Target sequence, a RidA family protein from Bacillaceae: MEVIKGNLPNLGPLSVAVKKNQMFYTSVIPVYRDGSFETGDFTKQAELAFGNLQILAEDAGGSLRDIVQVTVYLTDIHDTPKMNEVWKEFFQDPYPNRATLGISSLTVPDLKIELVATAIIEQD

Starting binder sequence, a nanobody (VHH): QVQLVESGGGLVQAGGSLRLSCAASGFTGKILRMAWYRQAPGKEREWVAAINVKDGITKYADSVKGRFTISRDNAKNTVYLQMNSLKPEDTAVYYCYVLSKDLYWGQGTQVTVSA

In silico complex, binder last:
């Protein structure tokens, strides 16, 4: 099993992303390389979360086109329209499979979004 | 040190055009994505346009499709936003961003479109 770091901080007893064979698994939050969190408006947080997903997918030798499934966790489900606008910036048809869920909180206070994603990254 | 410098903002009448520039410097890794965002008074920031560097694919928010064009000068690490057929609702502070090893935001440039 290969650990994919993408220059992102490790914030606990976990790997930010892993790859085994062609299977890529990750969870991403709005965190900067220096460990600080984006706690601004929803759009800034979503941009960083999806940006981190892109960084990790490319560090694994793939791209956002290899993402097959994303689960979107929102601390306020009413942010779904704004999330969809950011989603359209990063993805296009055919879109990844997606679930979007409202939750009471994330581990880090003031964060509004977390993504859990899987990809299939084929070797050349 | 990473720096993003926006320019080209200003006051323009409805129907007019402006061209925004964002010069990016000090990056030590590959640039993956460049984009423009805007924030109108009392509103949250919204995405306007983006370009994915690896494949050159450009994307636009529905509100600006057909009017705005994002482009990139690889030699200068500069992203542009050509804004045509401007409307009063385009009035906002426009921010560039660059995705590399991290996400970097510019400080913004004001665009004001008078009726």
């Amino acid at each position: 099993m290969e650990v994919i770091k993408g220059n992102l901080p490790n914030l606990g007893p976990l790997s930010v992303a892993v790859k085994k064979n062609q299977m890529f698994y990750t969870s991403v939050i709005p965190v900067y390389r220096d460990g600080s969190f984006e706690t601004g408006d929803f759009t800034k947080q979503a941009e960083l979360a999806f940006g981190n997903l892109q960084i990790l997918a490319e560090d694994a030798g793939g791209s956002l086109r290899d993402i097959v499934q994303v689960t979107v966790y929102l601390t306020d489900i009413h942010d779904t329209p704004k999330m969809n606008e950011v989603w359209k910036e990063f993805f296009q048809d055919p879109y990844p499979n997606r679930a979007t869920l409202g939750i009471s909180s994330l581990t880090v206070p003031d964060l509004k979004i977390e993504l859990v994603a899987t990809a299939i990254i084929e070797q050349d | 040190q990473v720096q993003l410098v926006e320019s080209g903002g200003g006051l323009v009448q409805a129907g007019g055009s402006l061209r925004l520039s964002c010069a990016a410097s000090g990056f030590t890794g590959k640039i993956l994505r460049m984009a423009w965002y805007r924030q109108a008074p009392g509103k949250e920031r919204e995405w306007v346009a983006a370009i994915n560097v690896k494949d050159g694919i450009t994307k636009y928010a529905d509100s600006v499709k057909g009017r705005f064009t994002i482009s990139r000068d690889n030699a200068k690490n500069t992203v542009y936003l050509q804004m045509n057929s401007l409307k009063p609702e385009d009035t906002a502070v426009y921010y560039c961003y660059v995705l590399s090893k991290d996400l970097y935001w510019g400080q913004g440039t004001q665009v004001t479109v008078s009726a």

The site spans helices and adjoining loops of the target. It combines nonpolar side chains, including Leu48, Ile55 and Phe90, with polar and charged ones, including Glu47, Gln54, Glu58, Arg65 and Glu89. The nanobody meets it with its three complementarity-determining regions (CDRs) and part of its framework. Residues are numbered sequentially along each chain, without an antibody numbering scheme. All structures and effects described here are computational predictions, assessed at the interface rather than measured.

## Variant 1: p.Leu32Ile

The edit p.Leu32Ile alters a CDR1 leucine that rests against target Ile55 and Glu58. Predicted engagement of the target wanes sharply, and the starting design remains the running best. Isoleucine touches target Gln54 and Ile55 but misses Glu58, suggesting that branching near the backbone fits poorly here.

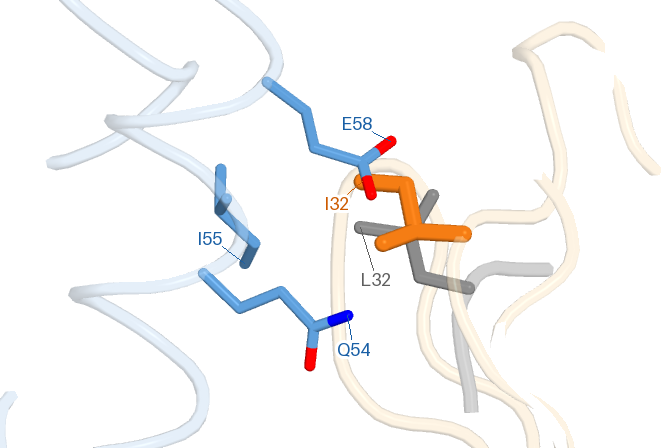
The p.Leu32Ile edit beside target Gln54, Ile55 and Glu58, with the old side chain gray, the new one orange and target residues blue. Throughout, dashed lines are the polar contacts of just the one model drawn; the text counts only contacts that most of the models share.

## Variant 2: p.Tyr97Phe

In CDR3, p.Tyr97Phe removes the hydroxyl from a tyrosine that hydrogen-bonds to target Glu47 and Glu89. The computed affinity, set against the running best, comes out far behind. The variant cannot be placed reliably on the target, but a bare ring is probably a poor partner for these carboxylates.

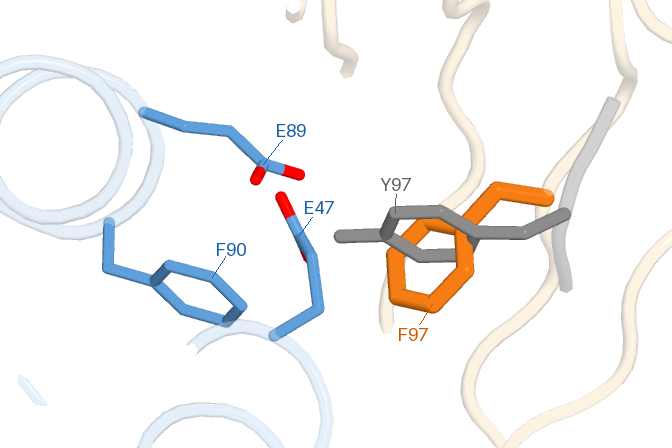
The p.Tyr97Phe edit with target Glu47, Glu89 and Phe90.

## Variant 3: p.Lys59Tyr

The edit p.Lys59Tyr replaces a CDR2 lysine that hydrogen-bonds to target Gln92 and the backbone of Glu89 and Phe91. This variant is expected to bind more tightly than the running best, and the edit is carried forward. Tyrosine lies against target Phe90, Phe91 and Gln92, so ring packing appears to outweigh the lost hydrogen bonds. Binder Lys54 also gains hydrogen bonds to the target backbone.

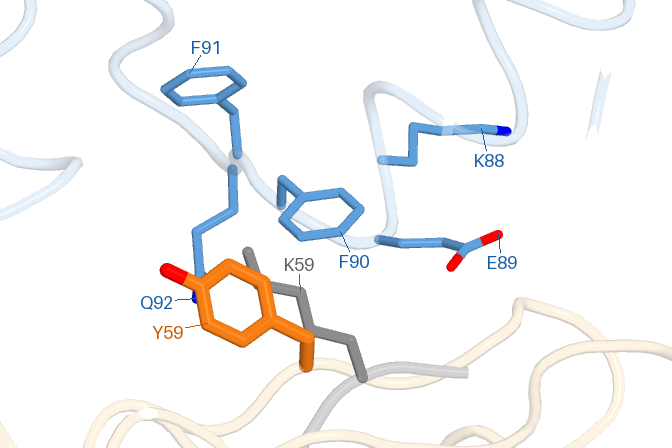
The p.Lys59Tyr edit with target Lys88 through Gln92.

## Variant 4: p.Asn52Asp and p.Lys101Asn

Here p.Asn52Asp changes a CDR2 residue hydrogen-bonded to target Gln54, while p.Lys101Asn changes a CDR3 residue that grazes target Asn7, Arg33 and Ile55. The prediction classifies the pair as affinity-enhancing, and both edits join the running best.

Binder Asp52 keeps the hydrogen bond and adds a salt bridge to target Arg65, which also engages binder Asp55 and Tyr59. Binder Asn101 remains peripheral. The new charge pair is a plausible explanation, although neither edit is tested alone.

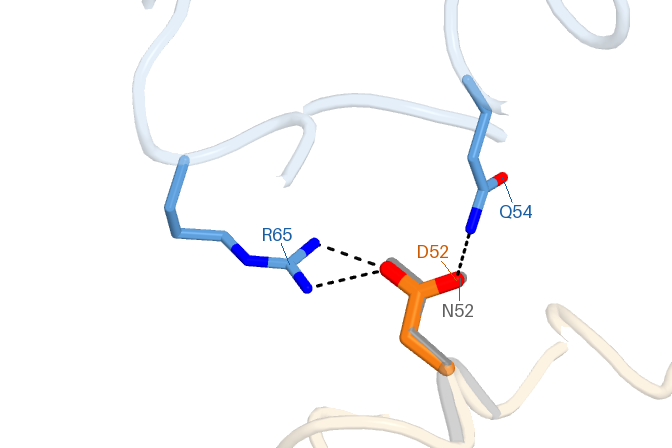
The p.Asn52Asp edit with target Gln54 and Arg65.

## Variant 5: p.Arg33Tyr and p.Lys54Gln

Binder Arg33, in CDR1, hydrogen-bonds to target Gln54 and the Glu89 backbone and leans on Phe90. Binder Lys54, in CDR2, bonds to the backbone of target Gly61 and Gly62. With p.Arg33Tyr and p.Lys54Gln, the modelled binder ends up binding far worse. No dependable pose emerges; disruption of either set of hydrogen bonds could be responsible.

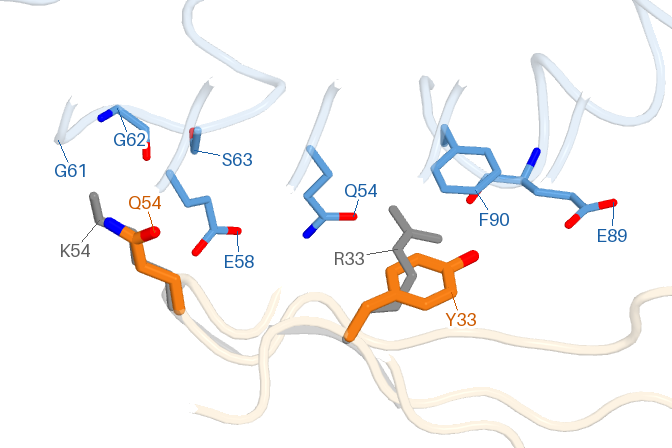
The p.Arg33Tyr and p.Lys54Gln edits overlaid on the earlier pose, near target Gln54, Gly61, Gly62, Glu89 and Phe90.

## Variant 6: p.Tyr59Lys

The edit p.Tyr59Lys restores lysine where tyrosine now hydrogen-bonds to target Arg65 and covers Phe90 through Gln92. Computed engagement of the target weakens, so tyrosine stays. Lysine bonds to target Gln92 and the Glu89 backbone, but binder Asp52 loses its salt bridge to target Arg65. The ring may therefore support neighboring contacts as well as its own.

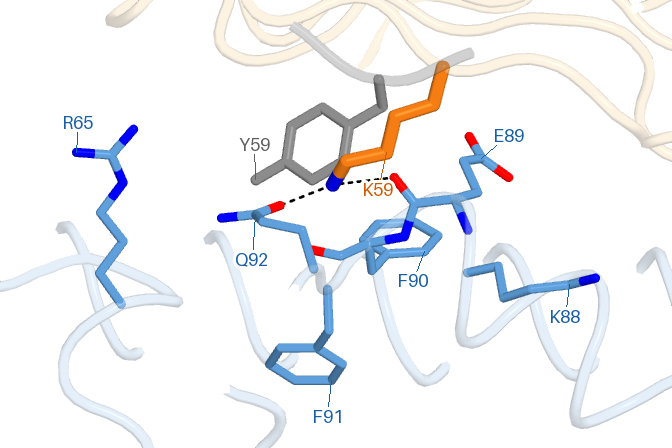
The p.Tyr59Lys edit with target Arg65 and Lys88 through Gln92.

## Variant 7: p.Arg33Asn and p.Leu99Ser

The edit p.Arg33Asn shortens the binder side chain spanning target Gln54, Glu89 and Phe90, and p.Leu99Ser replaces a CDR3 leucine seated against target Gly51, Gln54 and Ile55. Predicted affinity falls far behind that of the running best. The binding pose is uncertain, and lost reach, lost nonpolar packing or both may explain the decline.

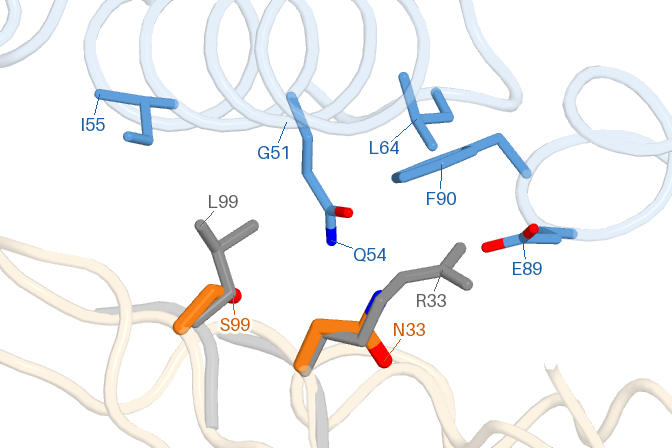
The p.Arg33Asn and p.Leu99Ser edits overlaid on the earlier pose, near target Gly51, Gln54, Ile55, Glu89 and Phe90.

## Variant 8: p.Lys54Gln and p.Tyr59Arg

Within CDR2, p.Lys54Gln replaces the lysine bonded to target Gly61 and Gly62, and p.Tyr59Arg replaces the ring beside target Arg65 and Phe90 through Gln92. Taken together, the edits are expected to give looser binding than the running best. Glutamine only skims the target, while arginine contacts target Glu89 without reproducing the ring's packing. Either loss could contribute.

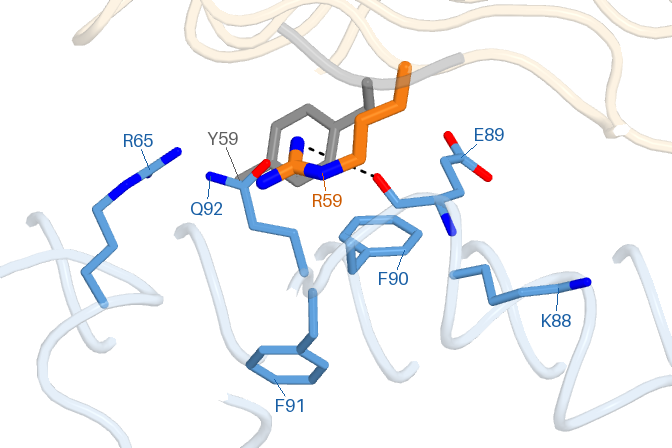
The p.Tyr59Arg edit with target Arg65 and Lys88 through Gln92.

## Variant 9: p.Asp55Asn and p.Thr58Ser

Also in CDR2, p.Asp55Asn neutralizes a salt-bridge partner of target Arg65, and p.Thr58Ser trims a residue whose backbone bonds to target Gln92. The computed classification is affinity-reducing.

Serine keeps the backbone bond, and asparagine hydrogen-bonds to target Ser63 while touching Arg65. However, neither binder position 52 nor 55 now forms a salt bridge with that arginine. Weaker charge pairing is a likely cause, though an effect of serine cannot be excluded.

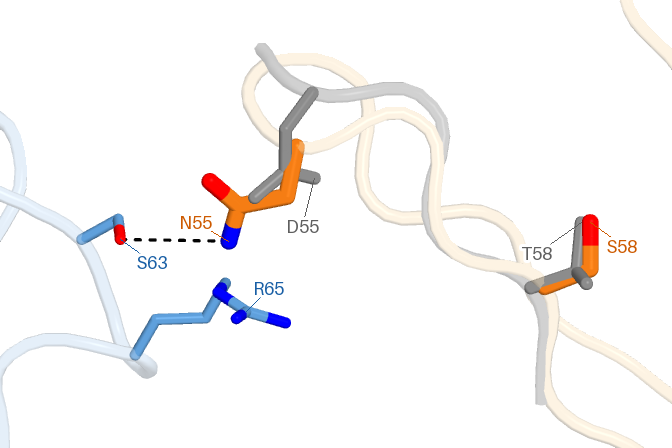
The p.Asp55Asn and p.Thr58Ser edits with target Ser63 and Arg65.

## Variant 10: p.Ile57Val

Binder Ile57, in CDR2, lies against target Arg65. With p.Ile57Val, the binder is predicted to end up binding about as well as before, and isoleucine is retained. Valine makes the same contact, suggesting that the extra carbon adds little.

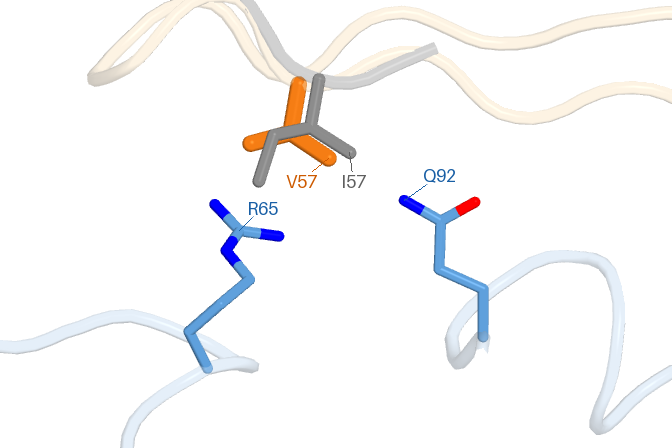
The p.Ile57Val edit with target Arg65 and Gln92.

## Variant 11: p.Asp102Ser

The edit p.Asp102Ser removes a CDR3 charge that lightly brushes target Tyr32 and Arg33. Modelled engagement persists essentially unchanged, and the running best stands. Serine has no stable target contact, so there is probably little to lose here.

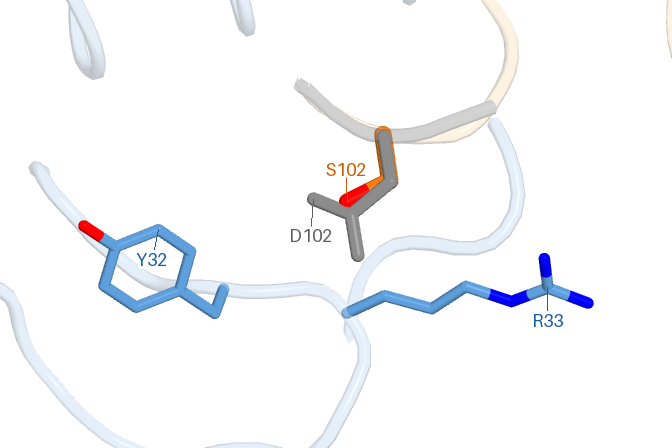
The p.Asp102Ser edit with target Tyr32 and Arg33.

## Variant 12: p.Leu32Met

The edit p.Leu32Met puts an unbranched chain in place of the leucine touching target Ile55 and Glu58. Its predicted affinity comes out about even with the running best, which keeps leucine. Methionine touches both residues, perhaps because its flexibility allows a fit that isoleucine cannot achieve.

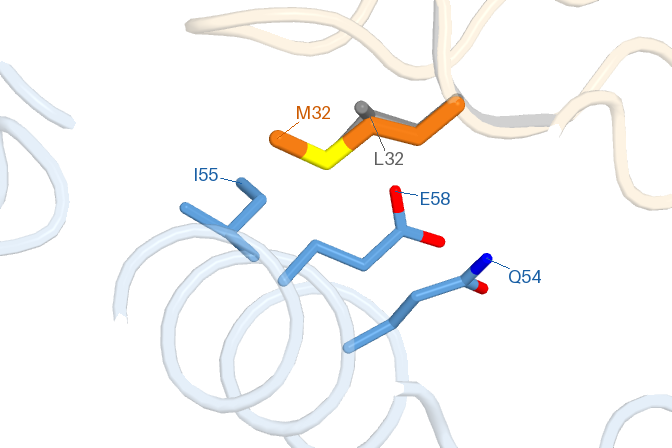
The p.Leu32Met edit with target Gln54, Ile55 and Glu58.

## Variant 13: p.Arg33Met

The edit p.Arg33Met substitutes a long nonpolar chain for the binder arginine that bonds to target Gln54 and Glu89 and rests on Phe90. Taken alone, it is expected to make binding much weaker than in the running best.

Methionine retains the Phe90 contact but loses the hydrogen bonds, and the bridge from binder Asp52 to target Arg65 also disappears. This single edit isolates position 33 and suggests that packing cannot replace arginine's polar head.

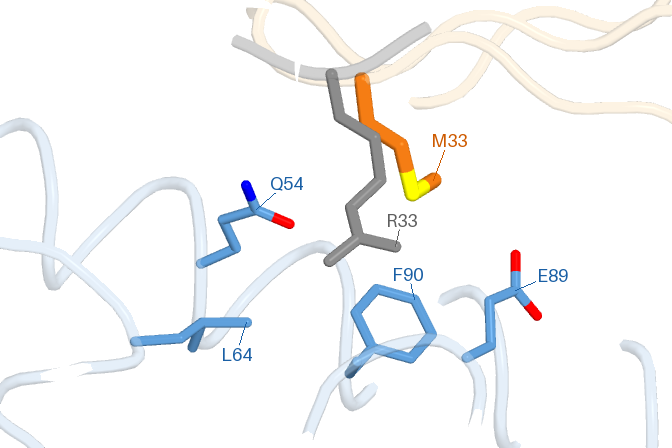
The p.Arg33Met edit with target Gln54, Leu64, Glu89 and Phe90.

## Variant 14: p.Arg33Ser and p.Ser100Asp

Here p.Arg33Ser replaces the same arginine between target Gln54 and Glu89, while p.Ser100Asp adds charge at a CDR3 position that grazes target Ile55. The prediction classifies the variant as strongly affinity-reducing. It yields no trustworthy pose. Losing arginine could suffice, but the aspartate's effect remains unknown.

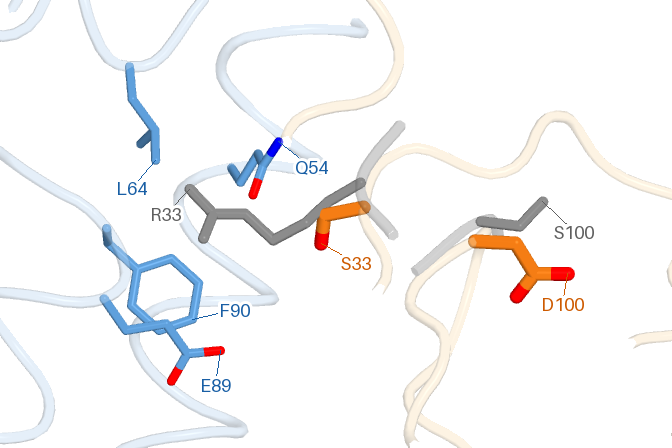
The p.Arg33Ser and p.Ser100Asp edits with target Gln54, Leu64, Glu89 and Phe90.

## Variant 15: p.Leu32Arg and p.Tyr59Lys

Binder Leu32 contacts target Ile55 and Glu58, and binder Tyr59 contacts target Arg65 and Phe90 through Gln92. With p.Leu32Arg and p.Tyr59Lys, the modelled binder ends up binding about as well as before, and the pair is not adopted.

Arginine preserves leucine's packing and adds salt bridges to target Glu58 and Asp59, while its backbone bonds to Gln54. Lysine hydrogen-bonds to target Gln92 and the nearby backbone. Because p.Tyr59Lys alone lowers predicted affinity, p.Leu32Arg appears to compensate.

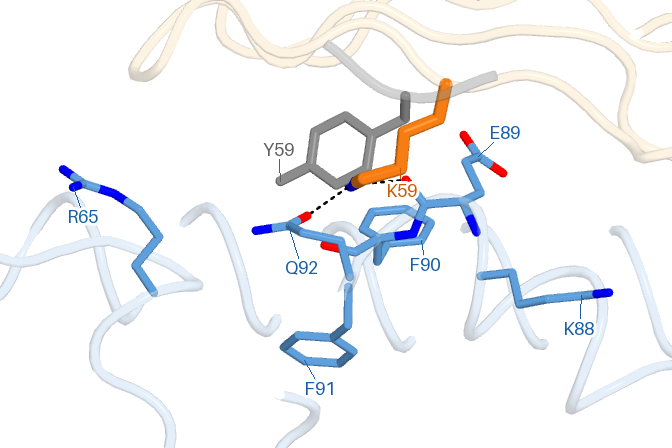
The p.Tyr59Lys edit with target Arg65 and Lys88 through Gln92.

## Variant 16: p.Arg33Ala and p.Ile57Phe

The edit p.Arg33Ala truncates the binder arginine contacting target Gln54, Glu89 and Phe90, and p.Ile57Phe enlarges the residue against target Arg65. Predicted engagement wanes steeply. Alanine scarcely reaches target Gln54, and phenylalanine leaves Arg65 for a glancing contact with Gln92. Both positions lose contacts, so both may contribute.

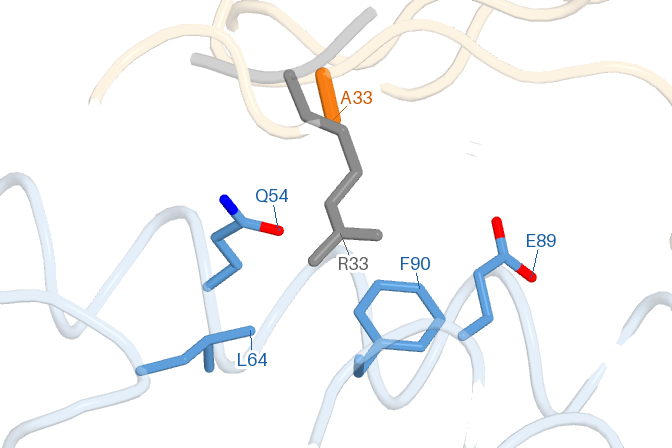
The p.Arg33Ala edit with target Gln54, Leu64, Glu89 and Phe90.

## Variant 17: p.Leu99Tyr

The edit p.Leu99Tyr introduces a ring where the CDR3 leucine meets target Gly51, Gln54 and Ile55. Set against the running best, computed affinity comes out far behind.

Tyrosine reaches target Leu48 and hydrogen-bonds to target Asn52, yet binder Leu103 loses contact with target Leu48, and binder Leu32 with target Glu58. The larger side chain probably disturbs the surrounding fit by more than its new bonds repay.

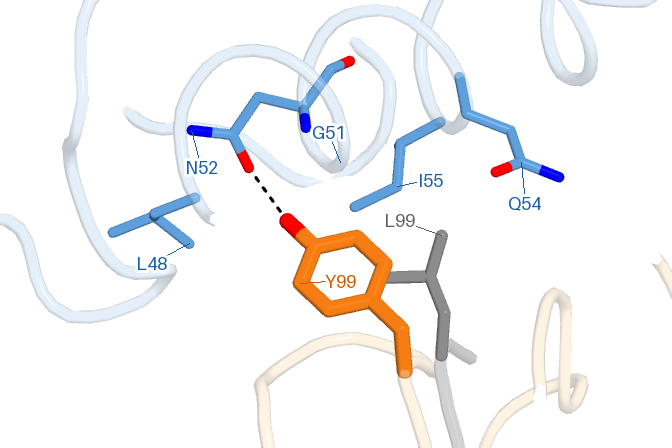
The p.Leu99Tyr edit with target Leu48, Gly51, Asn52, Gln54 and Ile55.

## Variant 18: p.Leu32Arg and p.Tyr59His

Here p.Leu32Arg replaces the leucine on target Ile55 and Glu58, and p.Tyr59His changes the ring beside target Arg65 and Phe90 through Gln92. Taken together, the edits are expected to give tighter binding than the running best, and both are kept.

Arginine again forms salt bridges with target Glu58 and Asp59. Histidine lies along target Glu89 through Gln92 and hydrogen-bonds to the backbone of Lys88 and Phe91. Comparison with variant 15 favors histidine over lysine, plausibly because it combines ring packing with backbone bonding. Whether histidine alone surpasses tyrosine is untested.

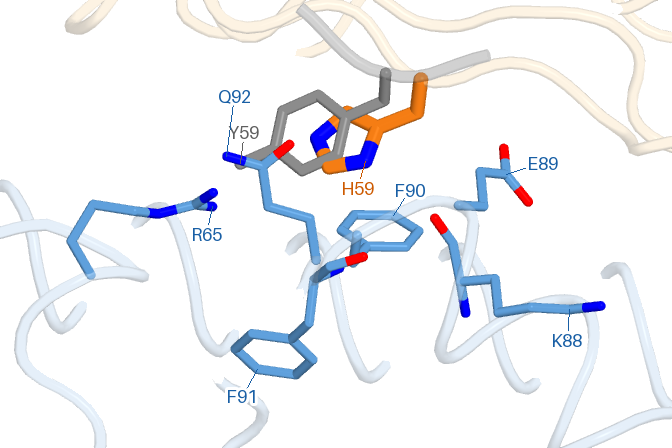
The p.Tyr59His edit with target Arg65 and Lys88 through Gln92.

## What the target wants from a binder

The best design overall carries p.Leu32Arg, p.Asn52Asp, p.Lys59His and p.Lys101Asn, and is predicted to bind far better than the start, with a confidently modelled interface.

Final sequence: QVQLVESGGGLVQAGGSLRLSCAASGFTGKIRRMAWYRQAPGKEREWVAAIDVKDGITHYADSVKGRFTISRDNAKNTVYLQMNSLKPEDTAVYYCYVLSNDLYWGQGTQVTVSA

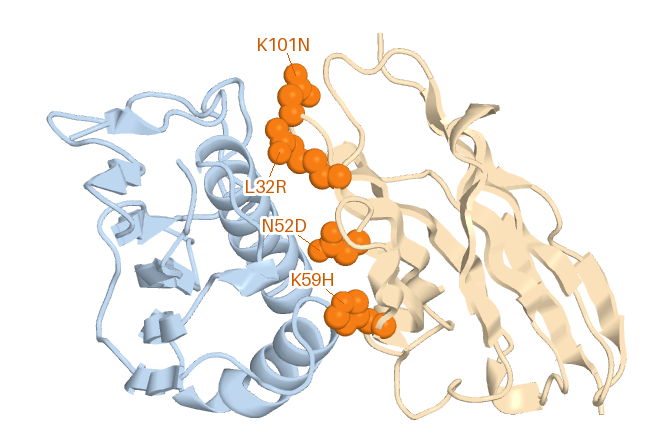
The whole final complex, with the target pale blue, the binder pale orange and side chains that differ from the start as orange spheres.

The predictions favor preserving three binder anchors: Arg33 to link target Gln54 with the Glu89 backbone, Tyr97 to offer a hydroxyl to target Glu89, and Leu99 to fit over target Gly51 and Ile55. Around them, they favor complementary charges, with binder Arg32 facing target Glu58 and Asp59, and binder Asp52 and Asp55 facing target Arg65. At binder position 59, they prefer a polar aromatic side chain, histidine or tyrosine, along target Phe90 through Gln92.

Methionine at binder position 32, valine at 57 and serine at 102 appear tolerated. The predictions argue against replacing binder Arg33, removing the hydroxyl at 97, or placing isoleucine at 32, tyrosine at 99 or a flexible, positively charged chain at 59.